The target is a BrnT family toxin from Hyphomicrobium.

Target sequence: MGPAKAATNVVRHGVTFERAKDVFVDQKAIEALDESSSDEERWRILGRSSAGILMVVYTERRGRIRIISARMADKRERKTYLEQE

Starting minibinder: QPTIEAAQDIINEQFQQLAQQQGAEVEGDDELAEALEALAENFDSEQIYEQFQAIAQQHLSPEQLESPEFLNFLYLFMRRWRRARRRLRRRRQ

Folding the sequences together gives this model.
């Protein structure tokens, strides 16, 4: 994990770095470009983890994934994940 | 023991070869992306993940398989696979 976002990843709703990484191997994860980022591509991935369905924001830098934030999916996001084809 | 970088190259090449065995033309700047999109025609995600793990286990020790460097490669590979599947689904619609 990159150190720049470690505190954010540790504290939000019981979500840790280790649980957030689960989303990256979720075969049904849903990804999209984070349109709120104008200077650097950030990606949103909505996926299942041992802690539940998470929304994780990350970048890729020099061939490495760096998690920016992680939280439990909200109601709309959870519905989107569960209703996907 | 081969290096993690060498195993990553072998994995990428074997998926390209598998796509070619399915009759795909794998050319251009991003051969892996094209290979994975071709493979999505006939393979599901579980099959791709299992093939990835099988190749990795042939070339790396258990310690290397758990290393941060290799796990990062796995995560990026699965991202490419998910994107390839989405591109295929969009074309079929």
């Amino acid at each position: 994990m990159g150190p720049a976002k470690a505190a954010t990843n540790v504290v939000r709703h019981g979500v840790t770095f280790e649980r957030a990484k689960d989303v990256f191997v979720d075969q049904k994860a849903i990804e999209a470009l984070d349109e709120s980022s104008s200077d650097e591509e950030r990606w949103r991935i909505l996926g299942r983890s041992s802690a539940g369905i998470l929304m994780v924001v990350y970048t890729e830098r020099r061939g490495r994934i760096r998690i920016i934030s992680a939280r439990m999916a909200d109601k709309r996001e959870r519905k989107t994940y569960l209703e996907q084809e | 023991q081969p290096t993690i970088e060498a195993a990553q190259d072998i994995i990428n090449e074997q998926f390209q070869q598998l796509a070619q065995q399915q009759g795909a033309e794998v050319e251009g700047d991003d051969e892996l992306a094209e290979a994975l999109e071709a493979l999505a025609e006939n393979f599901d995600s579980e099959q791709i993940y299992e093939q990835f793990q099988a190749i990795a286990q042939q070339h790396l020790s258990p310690e290397q398989l758990e290393s941060p460097e290799f796990l990062n490669f796995l995560y990026l590979f699965m991202r490419r696979w998910r994107r390839a599947r989405r591109r295929l689904r969009r074309r079929r619609q």

All structures and binding outcomes here are predicted by computation, and none has been measured.

The first variant gives the binder glutamine in place of Glu46, alanine in place of Gln57 and arginine in place of Leu76. It comes out far behind the start in the prediction, with no reliable binding pose. Leu76, on the binder's fifth helix, originally rests against target Gly63 and Ile65, while the other two hardly engage the target. A long, charged side chain on that small nonpolar patch is the likeliest problem.

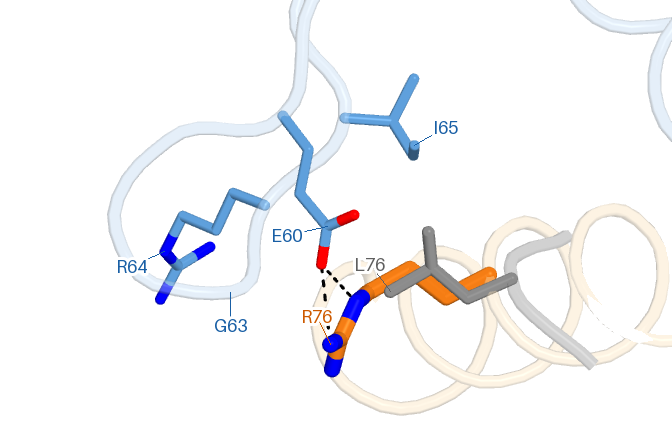
Arginine (orange) in place of binder Leu76 (gray), with target Glu60, Gly63, Arg64 and Ile65 in blue. Only one of the repeated predictions is pictured each time, with dashes for its possible hydrogen bonds; the text goes by what most predictions agree on, which may be fewer bonds.

Phenylalanine in place of Glu69, leucine in place of Arg82 and alanine in place of Arg83 also leave the design far behind the start, without a dependable pose. Binder Arg82 normally hydrogen-bonds to the backbone of target Phe24, touches Ala29 and forms a salt bridge with Glu31. Leucine can make neither polar interaction, and alanine probably gives up Arg83's contact with target Trp43. Either loss could matter.

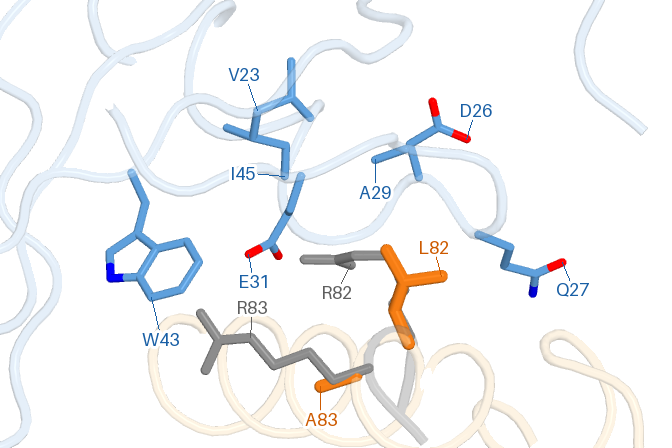
Leucine and alanine in place of binder Arg82 and Arg83, overlaid on the earlier pose near target Ala29, Glu31 and Trp43.

With aspartate in place of Glu46, tyrosine in place of Asn72 and glutamate in place of Tyr75, the prediction puts the binder far behind the start and cannot place it confidently. Asn72 had hydrogen-bonded to the target backbone at Gly63 and Ile65, where a large ring may not fit. Tyr75 had covered target Lys21, Phe24 and Val25, a largely hydrophobic surface that should suit a carboxylate poorly.

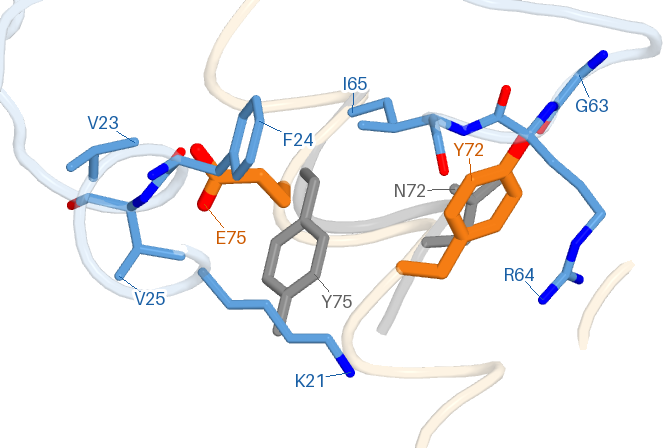
Tyrosine and glutamate in place of binder Asn72 and Tyr75, overlaid on the earlier pose near target Phe24, Val25 and Ile65.

Next come lysine in place of Arg82, alanine in place of Arg83 and lysine in place of Arg85. This variant falls far behind the start, and its docking is uncertain. Lysine keeps the charge but lacks arginine's flat, branched head, which can bond to target Glu31 and the Phe24 backbone at once. Charge alone may be insufficient, though the loss of binder Arg83 clouds that reading.

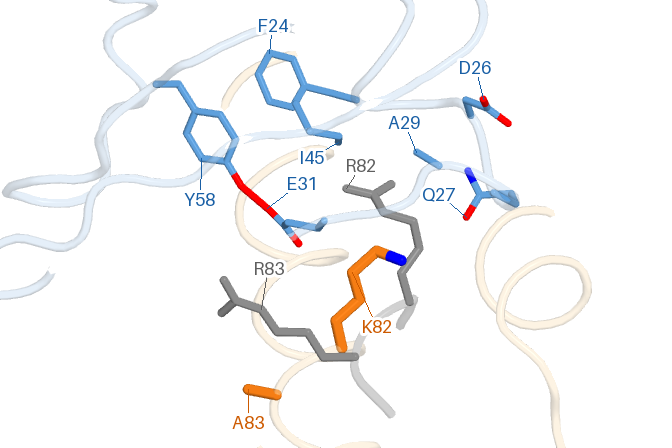
Lysine and alanine in place of binder Arg82 and Arg83, near target Phe24, Asp26 and Glu31.

Pairing glutamine in place of Glu46 with aspartate in place of Pro68 puts the design behind the start in the prediction. Gln46 gains a hydrogen bond to target Gln27, and position 68 has no consistent target contact in either form. The contacts don't explain the setback.

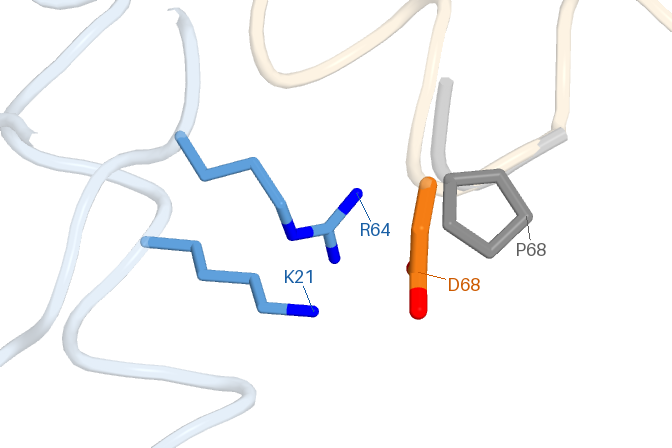
Aspartate in place of binder Pro68, with target Lys21 and Arg64.

A variant with glutamine in place of Pro2 and leucine in place of Tyr49 comes out ahead, and both substitutions carry forward as the best design so far. Neither new residue steadily touches the target, and Tyr49 had only grazed target Gln27. Binder Arg82 does gain a hydrogen bond to the backbone of target Asp26, so the benefit may be indirect.

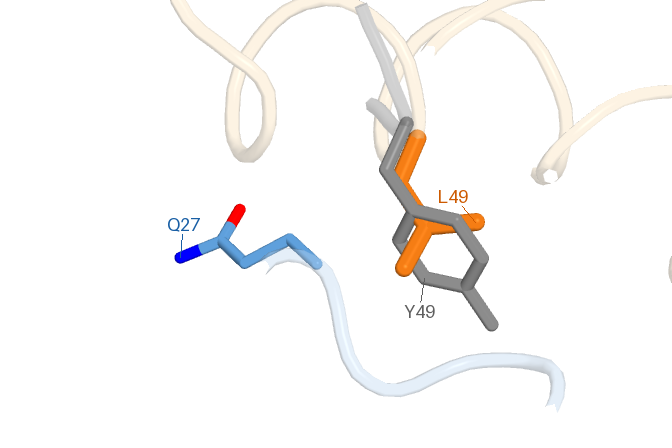
Leucine in place of binder Tyr49, with target Gln27.

Adding asparagine in place of Ser45, glutamine in place of Leu76 and tyrosine in place of Arg85 lands behind the best design so far. Asn45 hydrogen-bonds with target Val25 and Gln27, and Gln76 with target Glu60 and Gly63. However, Tyr85 drops Arg85's bond to the target Gln27 backbone, binder Arg82 loses its bond to target Asp26, and binder Tyr75 leaves target Val25. New hydrogen bonds need not pay off, since polar groups give up water to make them.

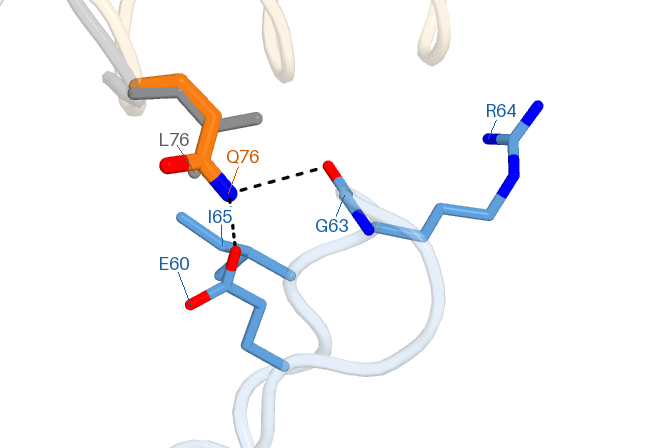
Glutamine in place of binder Leu76, near target Glu60, Gly63 and Ile65.

Phenylalanine in place of Tyr75, together with alanine in place of Leu76, comes out far behind in the prediction, with no convincing complex. One removes the hydroxyl from the ring lying on target Lys21, Phe24 and Val25. The other shortens the side chain covering target Gly63 and Ile65. Lost packing is plausible, but the hydroxyl could matter too.

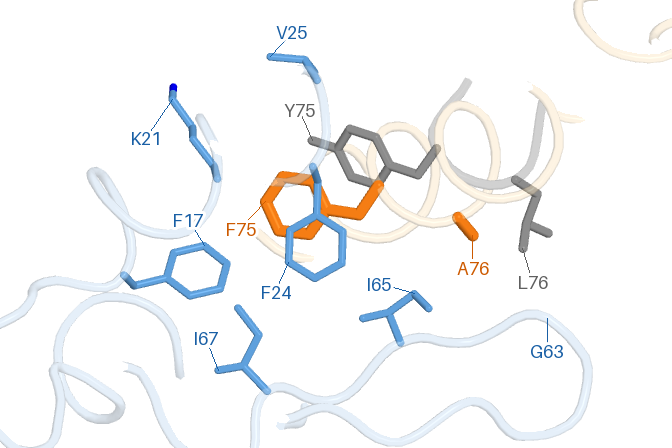
Phenylalanine and alanine in place of binder Tyr75 and Leu76, near target Lys21, Phe24 and Ile65.

Serine in place of Pro68, aspartate in place of Leu71 and serine in place of Asn72 move the design ahead in the prediction, and all three are kept. Where Leu71 had no regular partner, Asp71 forms a salt bridge with target Lys21. Ser72 loses the bond to target Gly63 but keeps the one to the Ile65 backbone and lies against Arg64, which binder Ser68 just brushes. Binder Glu69, Leu76 and Arg79 pick up target Arg64, Glu60 and Trp43 respectively, while Tyr75 and Arg83 lose target Val25 and Trp43. The helix seems to settle differently, though no single substitution can take the credit.

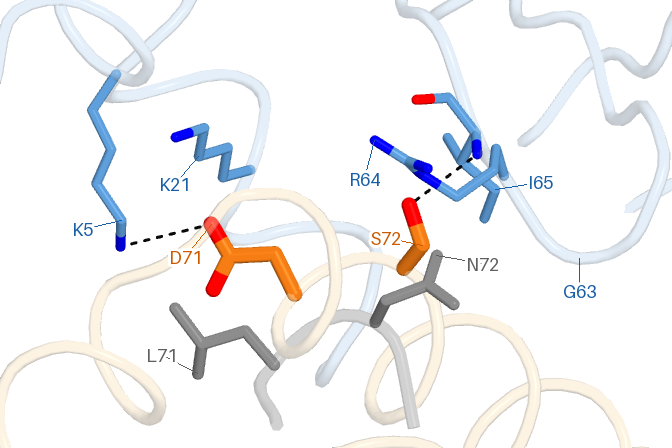
Serine and aspartate in place of binder Asn72 and Leu71, near target Lys21, Arg64 and Ile65.

On that background, lysine in place of Ser72, arginine in place of Leu76 and leucine in place of Arg86 come out far behind, leaving the pose unresolved. Two long, positive side chains now occupy positions near target Arg64, where crowding and repulsion are both plausible. Leucine also cannot keep Arg86's salt bridge with target Glu31.

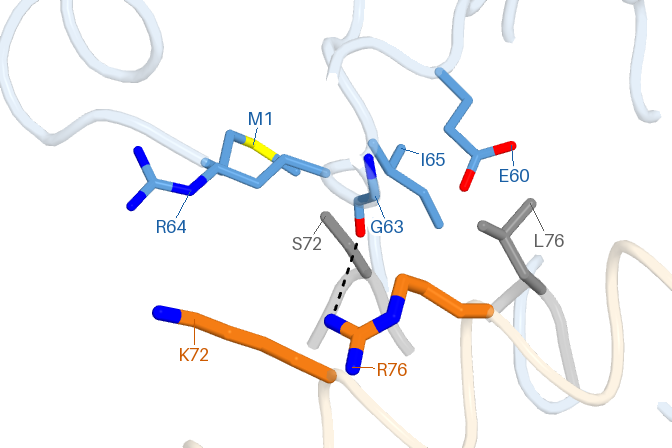
Arginine and lysine in place of binder Leu76 and Ser72, near target Glu60, Arg64 and Ile65.

The next variant has alanine in place of Ile10, isoleucine in place of Phe43 and isoleucine in place of Leu76. It comes out ahead in the prediction and becomes the best design so far. Ile76 covers target Glu60, Gly63 and Ile65 as leucine did, preserving the aliphatic contact. Positions 10 and 43 have no lasting target contact before or after, yet on the third helix Ser45 gains a backbone hydrogen bond to target Gln27 and Leu49 reaches target Val25. Repacking within the binder may contribute as much as the new shape at 76.

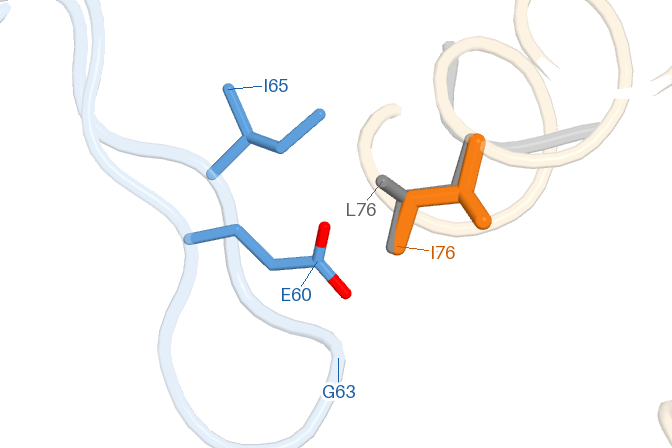
Isoleucine in place of binder Leu76, with target Glu60, Gly63 and Ile65.

Aspartate in place of Arg79 and tyrosine in place of Arg82 send the design far behind, with no trustworthy pose. In the best design so far, Arg79 lies against target Glu31 and Trp43, hydrogen-bonds to Tyr58 and pairs with Glu60. Binder Arg82 ties the target's Phe24 and Asp26 backbones to Glu31. Aspartate would bring negative charge between two glutamates, and tyrosine cannot reproduce arginine's spread of bonds.

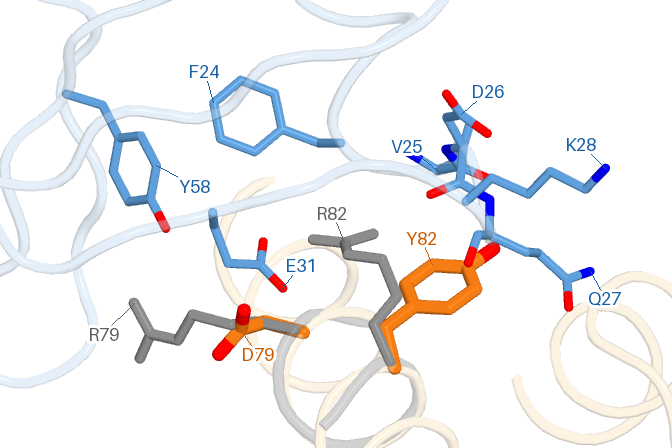
Tyrosine and aspartate in place of binder Arg82 and Arg79, overlaid on the earlier pose near target Phe24, Glu31 and Tyr58.

With phenylalanine in place of Leu49 and arginine in place of Ile76, the variant finishes far behind in the prediction. Phe49 loses leucine's contact with target Val25. Arg76 still touches target Glu60 and even hydrogen-bonds to the Gly63 backbone, but it leaves Ile65, and binder Glu69 disengages from target Arg64. The new bond apparently cannot repay the lost packing and salt bridge.

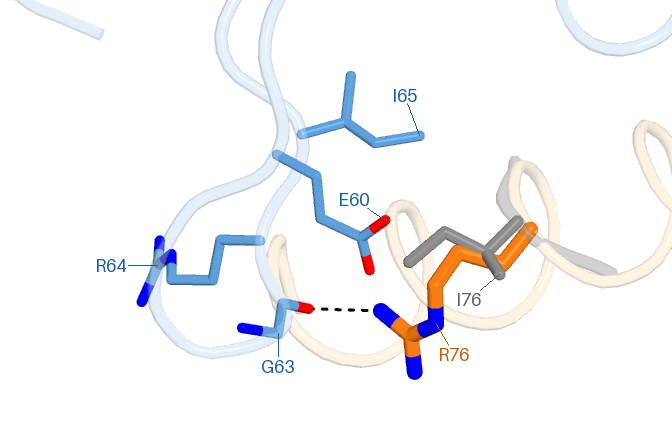
Arginine in place of binder Ile76, near target Glu60, Gly63, Arg64 and Ile65.

Glutamate in place of Ser68 plus asparagine in place of Arg79 also comes out far behind, and no clear binding mode emerges. Asparagine is neutral and probably too short to span target Glu31, Trp43, Tyr58 and Glu60. That makes Arg79 the stronger suspect, although Ser68, which had hydrogen-bonded to target Arg64, is removed as well.

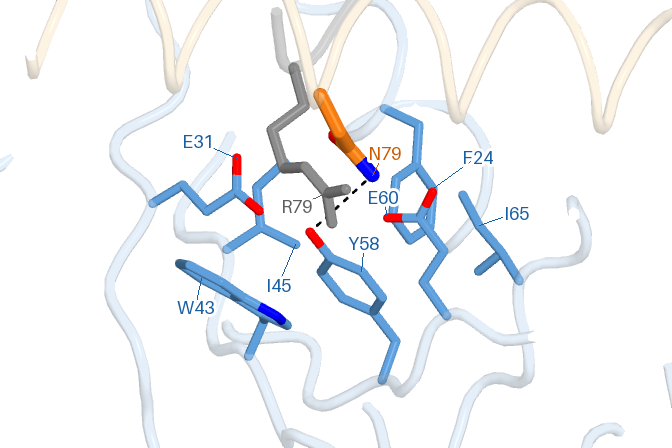
Asparagine in place of binder Arg79, near target Glu31, Trp43, Tyr58 and Glu60.

Tyrosine in place of Glu69, aspartate in place of Ser72 and lysine in place of Arg86 come out about level with the best design so far and are not kept. Tyr69 trades a salt bridge to target Arg64 for a hydrogen bond, while Asp72 supplies a new bridge and keeps the bond to the target Ile65 backbone. Lys86 loses target Glu31, and target Val25 switches from binder Leu49 to Tyr75. The gains and losses may simply cancel.

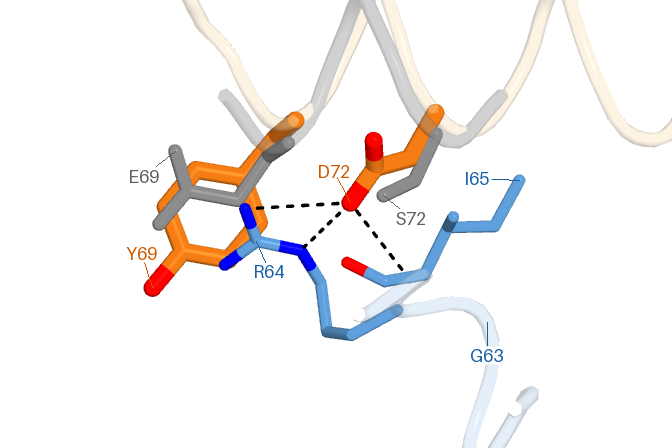
Aspartate and tyrosine in place of binder Ser72 and Glu69, with target Gly63, Arg64 and Ile65.

For alanine in place of Glu46, lysine in place of Glu69 and leucine in place of Arg83, the prediction is essentially unchanged, so the best design so far stays. Glu46 and Arg83 had only skimmed target Gln27 and Trp43. Lys69 still lies against target Arg64 without the salt bridge, suggesting that this charge pair is dispensable.

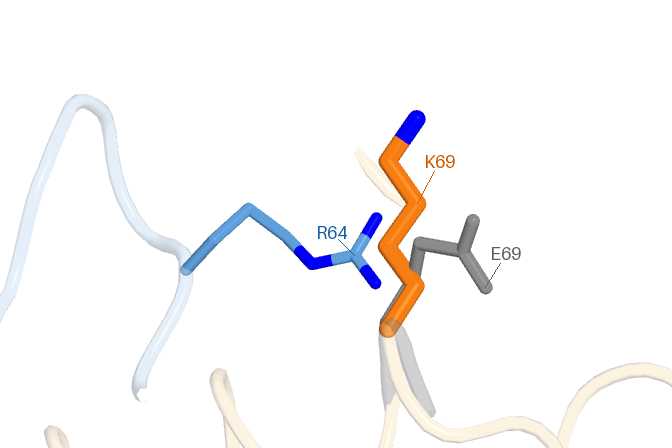
Lysine in place of binder Glu69, with target Arg64.

The best design overall comes from the eleventh variant and carries Gln2, Ala10, Ile43, Leu49, Ser68, Asp71, Ser72 and Ile76. It comes out far ahead of the start in the prediction, with a confidently modelled interface.

Final sequence: QQTIEAAQDAINEQFQQLAQQQGAEVEGDDELAEALEALAENIDSEQILEQFQAIAQQHLSPEQLESSEFDSFLYIFMRRWRRARRRLRRRRQ

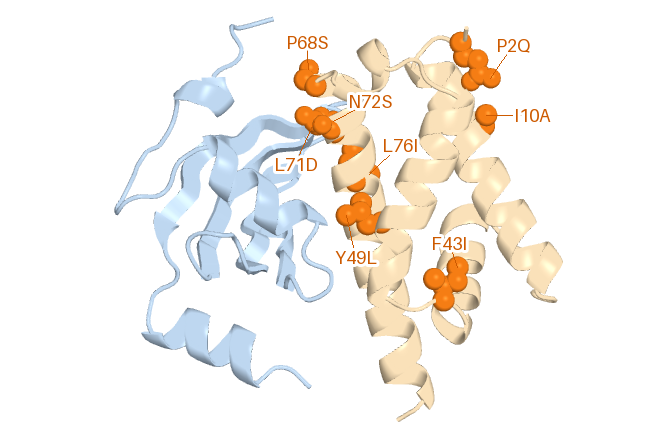
The final complex, with the target pale blue, the binder pale orange and side chains changed from the start as orange spheres.

Against this target, the predictions favor an interface carried by the binder's fifth helix. They favor arginine at 79, reaching target Trp43, Tyr58 and Glu60, and at 82, linking target Glu31 to the Phe24 and Asp26 backbones. Every variant replacing either falls far behind, though always with other substitutions present. Alongside these, they favor tyrosine at 75 over target Lys21, Phe24 and Ile65, isoleucine or leucine at 76 against target Gly63 and Ile65, and a small polar residue such as serine or aspartate at 72 to bond to the target Ile65 backbone.

Binder Leu49, Leu74 and Met78 add hydrophobic cover for target Val25, while Ser45, Ser68 and Arg86 supply polar contacts. Binder positions 69 and 83 look more forgiving, and Asp71's salt bridge is not among the final contacts. The predictions argue against arginine, glutamine or alanine at 76, bulky residues at 72, an acid at 75 or 79, and trading hydrophobic packing for extra hydrogen bonds.